The target, a PqqD family protein from Clostridium perfringens: MVVSKNIYYRFESEINNGTLYIFDIIKQKIIKSNYFSYLIISNIDKNKSYSEIIAIISEVFKDYSKNEIEGLLNQGIEYLKKYEVLE

The starting binder, a nanobody: QLQLQESGPGLVKPSETLSLTCTVSGGSIFSGLYGWGWIRQPPGKGLEWIGDIFLTGFADYNPSLENRVTISVDTSKNQFSLKLSSVTAADTAVYYCARFLYKNGELVRLSVRGQGTLVTVSS

Predicted starting complex, target first:
Amino acid sequence: MVVSKNIYYRFESEINNGTLYIFDIIKQKIIKSNYFSYLIISNIDKNKSYSEIIAIISEVFKDYSKNEIEGLLNQGIEYLKKYEVLE
Amino acid sequence: QLQLQESGPGLVKPSETLSLTCTVSGGSIFSGLYGWGWIRQPPGKGLEWIGDIFLTGFADYNPSLENRVTISVDTSKNQFSLKLSSVTAADTAVYYCARFLYKNGELVRLSVRGQGTLVTVSS
Repeated sequence: MVVSKNIYYRFESEINNGTLYIFDIIKQKIIKSNYFSYLIISNIDKNKSYSEIIAIISEVFKDYSKNEIEGLLNQGIEYLKKYEVLE
Repeated sequence: QLQLQESGPGLVKPSETLSLTCTVSGGSIFSGLYGWGWIRQPPGKGLEWIGDIFLTGFADYNPSLENRVTISVDTSKNQFSLKLSSVTAADTAVYYCARFLYKNGELVRLSVRGQGTLVTVSS
């Protein structure tokens, strides 16, 4: 699972407590999201394993259980695949 | 136990924007595998899903409404909102805010629903 070569993304920490911008250069579309999704896409791009990504997100979002983090990660991955951000 | 409460104007003029807020109490808006969103029921008709938004910041909308609808979250107030632009009499309905349980990208069930608020679109 990799970030598509047609995708550029950028995280702006000072907009709405952090805004992820995802650009699809082929479809000419912009998707906006948040810091949680930035941690997903950026760590996939760094070739982190699923369990490593869970650990990274859990360290940032300490008020959430592991099961909640796993569920949100799976939901985010499904969404990013649906929009061809992830291959 | 988690509760949802709608607030906003009960009367909106045609062509204007309908704006509603849902206040979440007894729990966090960013919990679990839930979508946070809106359904409506026009007089004498069935329930219609409008859309919802997730902790990931992604939203899904009913295709028939997607060009006019925006759902947003204000995490600092534990609230989410609905804006429906360019309203007509056909948008008169009881509007409910709701928490939806999703699994594998598909809606499983409505988990919690507000009491509903009637919004009338009239001159």

The site on the target joins a short strand, I31 to S33, to a helical surface that includes F36, S37, L72, Q75 and Y79, with loop residues N34, F61 and Y64 alongside. Residues are numbered sequentially along each chain, not by an antibody scheme. All structures and binding effects here are model predictions, and experiments might show otherwise.

## Round 1: F54P

The mutation puts proline in place of F54 in the binder's CDR2. The starting design has no reliably modelled position on the target, so F54 has no assignable contacts. With F54P in place, the target is predicted to be engaged worse than by the start. The variant is equally hard to place, leaving no contacts to explain the result, and the start remains the running best.

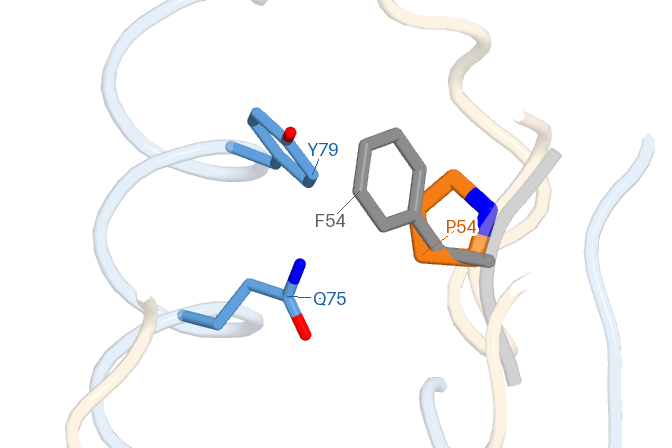
F54P near target Q75 and Y79, with the old side chain in gray, the new one in orange and target residues in blue. The close-ups each come from a single predicted structure, whose polar contacts are dashed; the description keeps to bonds found in a majority of the models.

## Round 2: D60I

Binder D60, also in CDR2 and without defined contacts, trades its negative charge for a branched hydrocarbon. One would expect the D60I variant to bind more weakly than the running best. Its placement stays uncertain, and so does the cause.

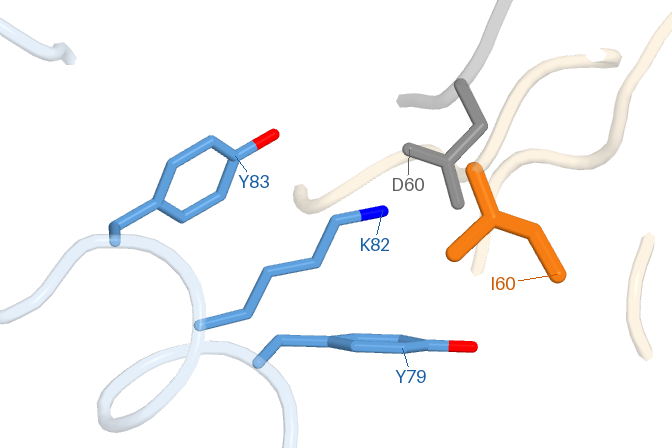
D60I with target Y79, K82 and Y83.

## Round 3: G32A

In the binder's CDR1, G32, which has no established partners, receives a methyl group. Bearing G32A, the binder is predicted to bind more strongly, and this variant becomes the running best. It now adopts a defined position, with A32 against target G71 and L72 and a backbone hydrogen bond to target Q75. The methyl probably supplies a small packing surface while limiting the flexibility that glycine gives a loop.

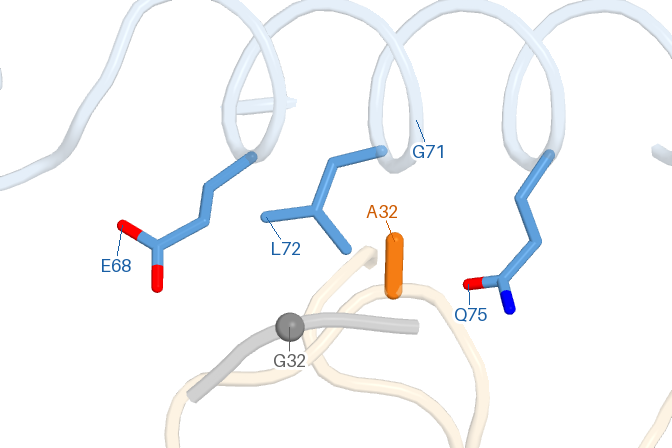
G32A with target E68, G71, L72 and Q75.

## Round 4: T56V

Binder T56 in CDR2 makes backbone hydrogen bonds with target S33 and S37 and rests against F36 and L72. Valine keeps its shape but swaps the hydroxyl for a methyl. According to the prediction, T56V makes the binder far worse at holding the target. The complex loses its defined arrangement, which suggests that the hydroxyl is needed at this partly polar spot.

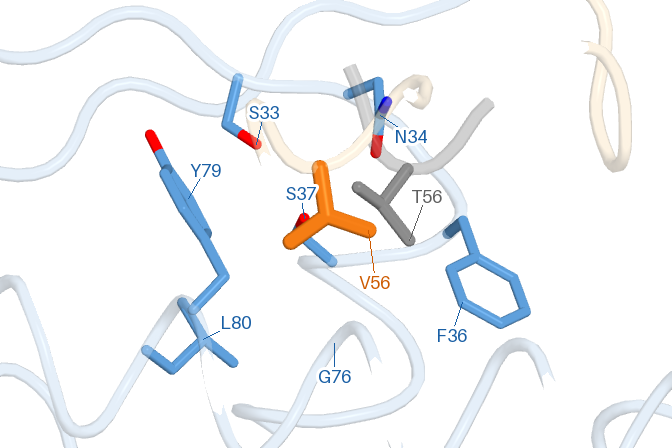
T56V among target S33, N34, F36, S37, G76, Y79 and L80.

## Round 5: S31W

Binder S31 in CDR1, which only grazes target L72, becomes tryptophan. The variant's predicted affinity is lower than that of the running best, and no dependable binding geometry emerges. The bulky ring may disturb the loop beside binder A32, though no contacts show this.

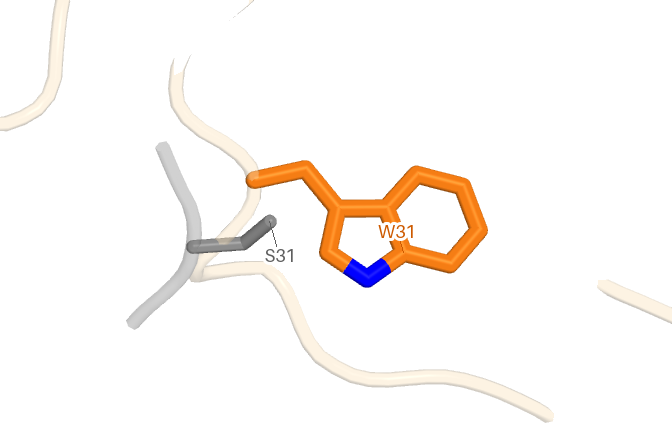
S31W, with no target residue near enough to be drawn.

## Round 6: F58E

Glutamate replaces binder F58, a CDR2 ring that lies against target I31, S33, S37, Y79 and L80. With F58E in place, the modelled target is engaged far worse than by the running best. The binder can no longer be placed with confidence. A carboxylate is costly to strip of water, and this largely nonpolar pocket probably offers little in return.

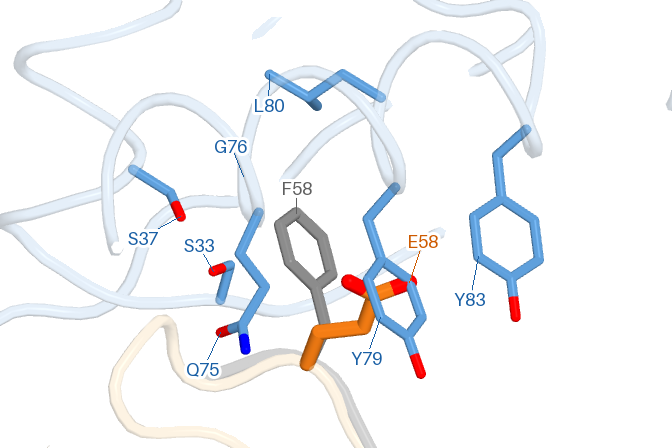
F58E laid onto the earlier design's pose, with target S33, S37, Y79 and L80 among the residues drawn.

## Round 7: N104Q

Binder N104 in CDR3 brushes target E78, and the mutation lengthens its amide side chain by one carbon. One would expect the N104Q variant to bind about as tightly as the running best. Q104 makes the same glancing contact, so the extra reach apparently matters little at this edge. The mutation is not carried forward.

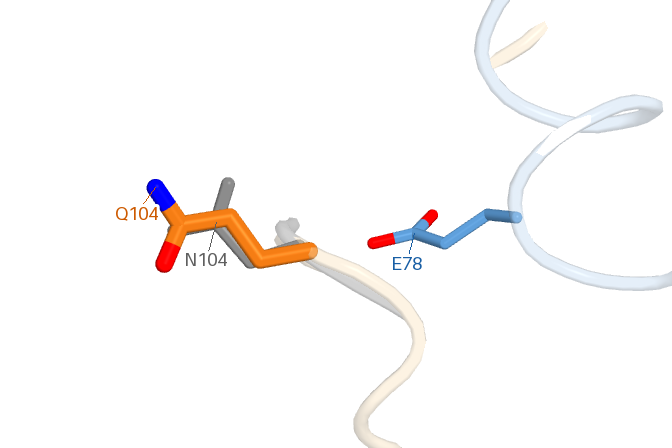
N104Q beside target E78.

## Round 8: F54P

Proline is tried again, now in the G32A design, where binder F54 leans on target Q75 and Y79. Bearing F54P, the binder is computed to bind far less strongly, and it has no settled position. Proline removes the ring, lacks a backbone NH and restricts the chain, any of which could upset CDR2.

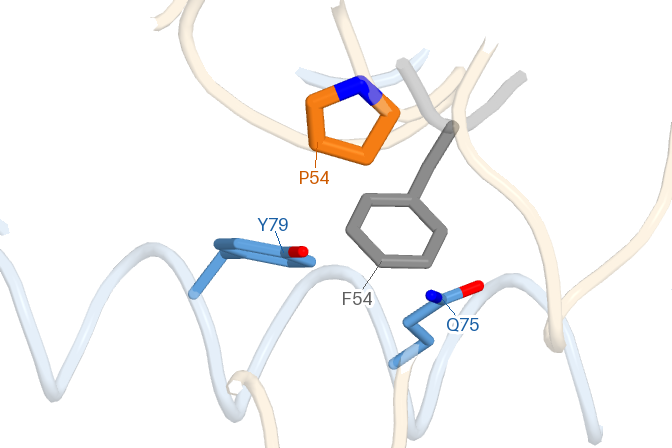
F54P in the G32A design, with target Q75 and Y79.

## Round 9: F54L

The same binder ring, in contact with target Q75 and Y79, is changed to leucine. According to the prediction, F54L makes the binder far better at holding the target, and G32A+F54L becomes the running best.

L54 keeps only the contact with target Y79. Binder D60 loses its hydrogen bond and packing with that tyrosine, while binder F30 gains target F61. A smaller hydrophobic side chain may let the binder settle differently, to the benefit of CDR1, but the local contacts alone do not explain so large a gain.

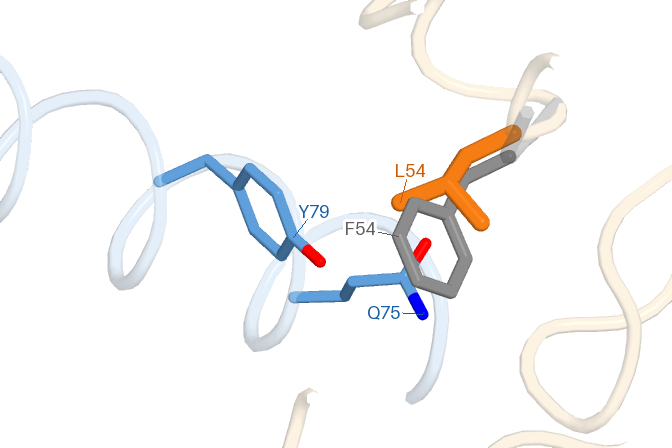
F54L with target Q75 and Y79.

## Round 10: F58W

Binder F58 now touches target Y83 as well as I31, S33, S37, Y79 and L80. Tryptophan offers a larger aromatic system. The F58W variant's computed affinity is far lower than that of the running best, and its docking becomes uncertain. Taken with F58E, this suggests that the pocket selects for size as well as nonpolar character.

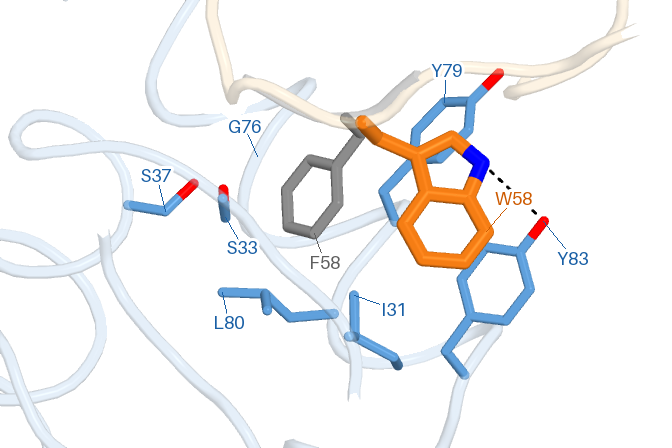
F58W among target I31, S33, S37, G76, Y79, L80 and Y83.

## Round 11: Y102D

Binder Y102 in CDR3, in light contact with target Y79, becomes aspartate. With Y102D in place, the target is expected to be engaged less well than by the running best. D102 finds no lasting partner. The shorter side chain probably cannot reach the helix, and its charge may be unwelcome near target E78.

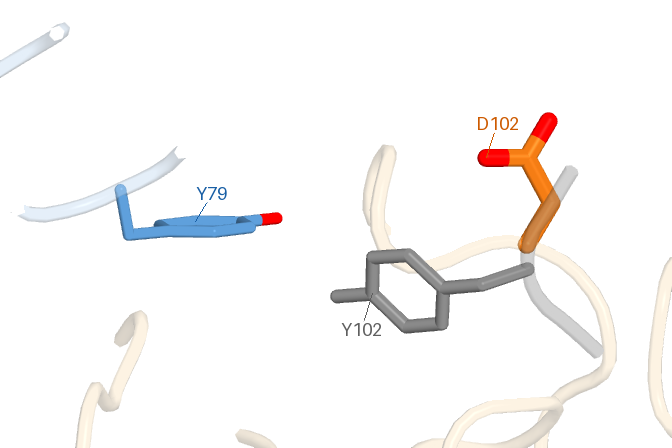
Y102D beside target Y79.

## Round 12: F30M

Methionine replaces binder F30, a CDR1 ring nestled among target F36, F61, Y64, E68, I69 and L72. One would expect the F30M variant to bind more weakly than the running best.

M30 retains only target Y64. Hydrogen bonds appear from binder T56, D60 and G105 to target N34, Y83 and E78, respectively, while binder T56 leaves target G76 and binder F58 leaves target Y83. The new bonds apparently cannot make up for a ring that fills the hydrophobic pocket.

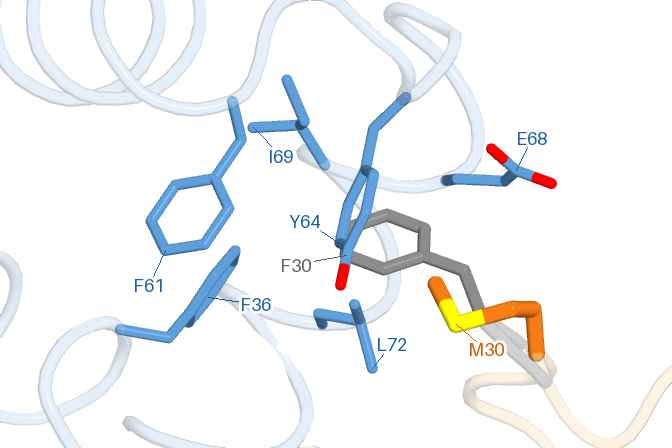
F30M among target F36, F61, Y64, E68, I69 and L72.

## Round 13: G57S

Binder G57 in CDR2 skims target K32, S33 and N34, and serine gives it a small polar side chain. Bearing G57S, the binder is predicted to bind far less strongly, with no reliable placement. There may be no room for a side chain against the target strand, or the turn may need backbone angles that glycine adopts most easily.

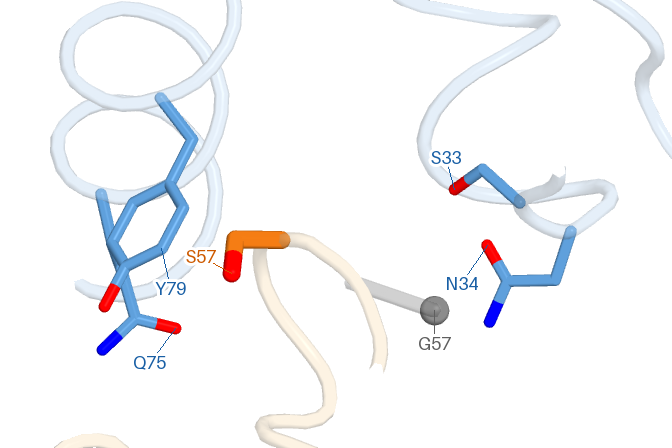
G57S laid onto the earlier design's pose, with target S33, N34, Q75 and Y79.

## Round 14: L55V

Binder L55 in CDR2, which forms a backbone hydrogen bond with target N34 and contacts L72, is shortened to valine. According to the prediction, L55V makes the binder better at holding the target, and the running best becomes G32A+F54L+L55V.

V55 keeps both interactions, while binder L54, T56 and F58 lose contact with target Y79, G76 and Y83, respectively. These changes do not account for the gain. One possibility is that valine, branched close to the backbone, steadies the loop.

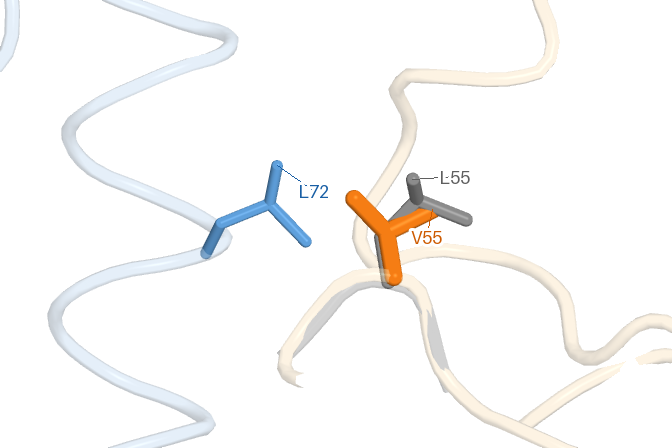
L55V beside target L72.

## Round 15: A32G

Binder A32, which sits against target G71 and L72 and has a backbone hydrogen bond to Q75, returns to glycine. The variant's modelled affinity is far lower than that of the running best.

G32 only brushes target L72, and the hydrogen bond is gone. Binder F30 also slips away from target F36, F61 and I69, although binder T56 gains a backbone hydrogen bond to target N34 and binder F58 reaches target G76. The methyl thus seems to help seat the neighboring ring as well as its own residue.

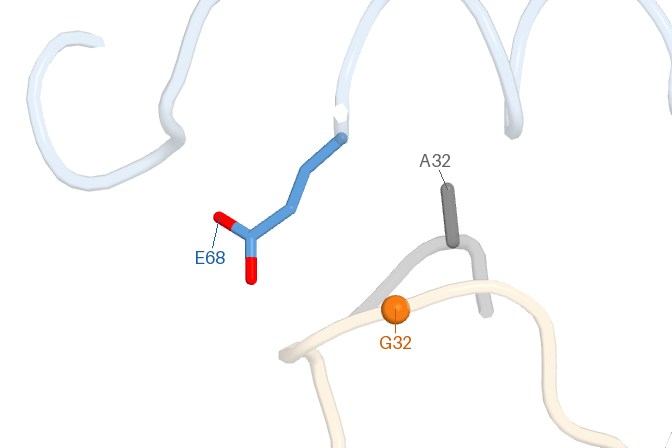
A32G near target E68, with the old binder laid onto the new pose.

## Round 16: F30T

Threonine takes the place of binder F30, still surrounded by target F36, F61, Y64, E68, I69 and L72. With F30T in place, predicted engagement of the target is worse than with the running best.

T30 reaches only target Y64 and E68, and binder framework residue T75 loses its backbone hydrogen bond to target Y64. Binder T56 and G105 gain such bonds to target N34 and E78, respectively. As with methionine, polar gains elsewhere seem not to repay the vacated pocket.

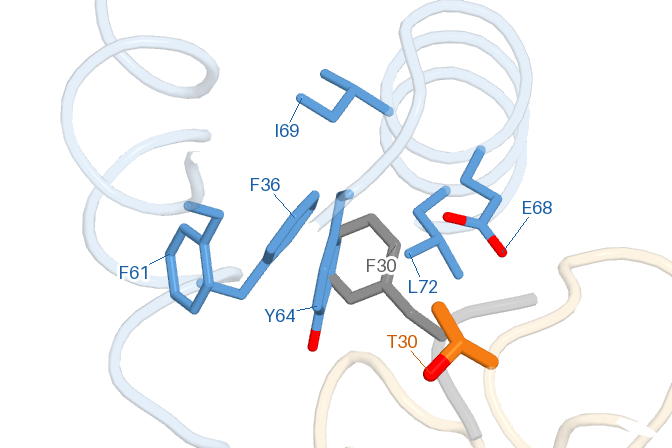
F30T among target F36, F61, Y64, E68, I69 and L72.

## Round 17: A32N

Binder A32, against target G71 and L72 and hydrogen bonded to Q75, becomes the larger, polar asparagine. One would expect the A32N variant to bind about as tightly as the running best. N32 preserves these interactions and adds packing against target Q75. The position seems to need a side chain more than it needs a methyl in particular. Alanine is retained.

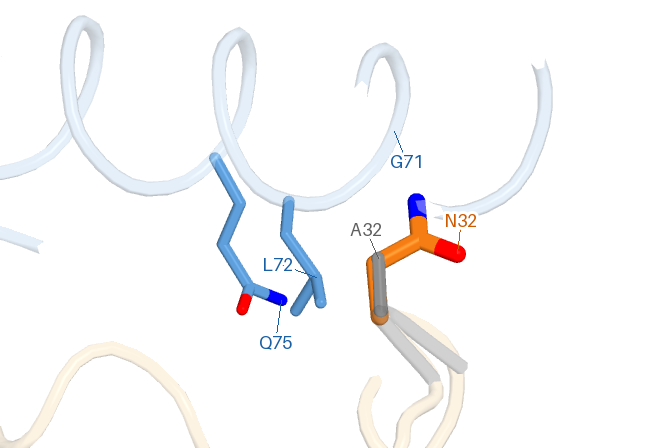
A32N with target G71, L72 and Q75.

## Round 18: F30L

Leucine, hydrophobic but not aromatic, replaces binder F30 amid target F36, F61, Y64, E68, I69 and L72. Bearing F30L, the binder is predicted to bind far less strongly. L30 touches only target Y64, while binder L54 regains target Y79. All three replacements suggest that the pocket needs the reach and flat face of the ring, though the contacts do not show why leucine costs so much.

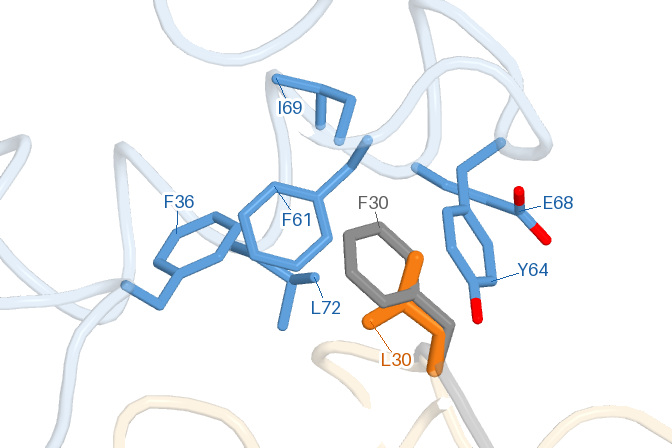
F30L among target F36, F61, Y64, E68, I69 and L72.

## What the target asks of a binder

The best design overall is G32A+F54L+L55V, which has a confidently modelled interface and is predicted to bind far better than the start.

Its sequence: QLQLQESGPGLVKPSETLSLTCTVSGGSIFSALYGWGWIRQPPGKGLEWIGDILVTGFADYNPSLENRVTISVDTSKNQFSLKLSSVTAADTAVYYCARFLYKNGELVRLSVRGQGTLVTVSS

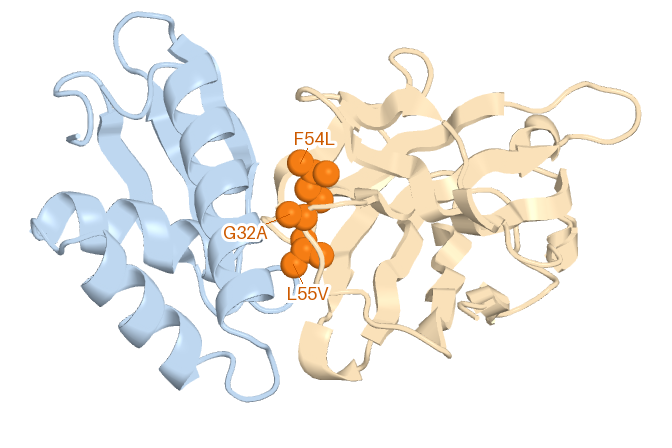
The whole final complex, with the target in pale blue, the binder in pale orange and the side chains that differ from the start as orange spheres.

The predictions favor two phenylalanine anchors on the binder. F30 occupies the pocket formed by target F36, F61, Y64, E68, I69 and L72, and F58 lies among target I31, S33, S37, Y79 and L80. Methionine, threonine and leucine are disfavored at the first, and glutamate and tryptophan at the second.

Binder position 32 is best given a small side chain, alanine or asparagine, to rest on target G71 and L72 and support the backbone hydrogen bond to Q75. Glycine is to be avoided there. In CDR2, the predictions prefer leucine to phenylalanine or proline at 54, which ends up against target Q75, and valine to leucine at 55, beside target N34 and L72. They also favor keeping binder T56 and G57 next to the target strand, where even the small changes tried are costly.

At the margins, binder Y102, which finally rests on target Q75, is preferred to aspartate, binder S31 is preferred to tryptophan, and binder position 104 accepts either amide. Overall, the predictions favor well-seated aromatic anchors and a compact CDR2 over additional hydrogen bonds elsewhere.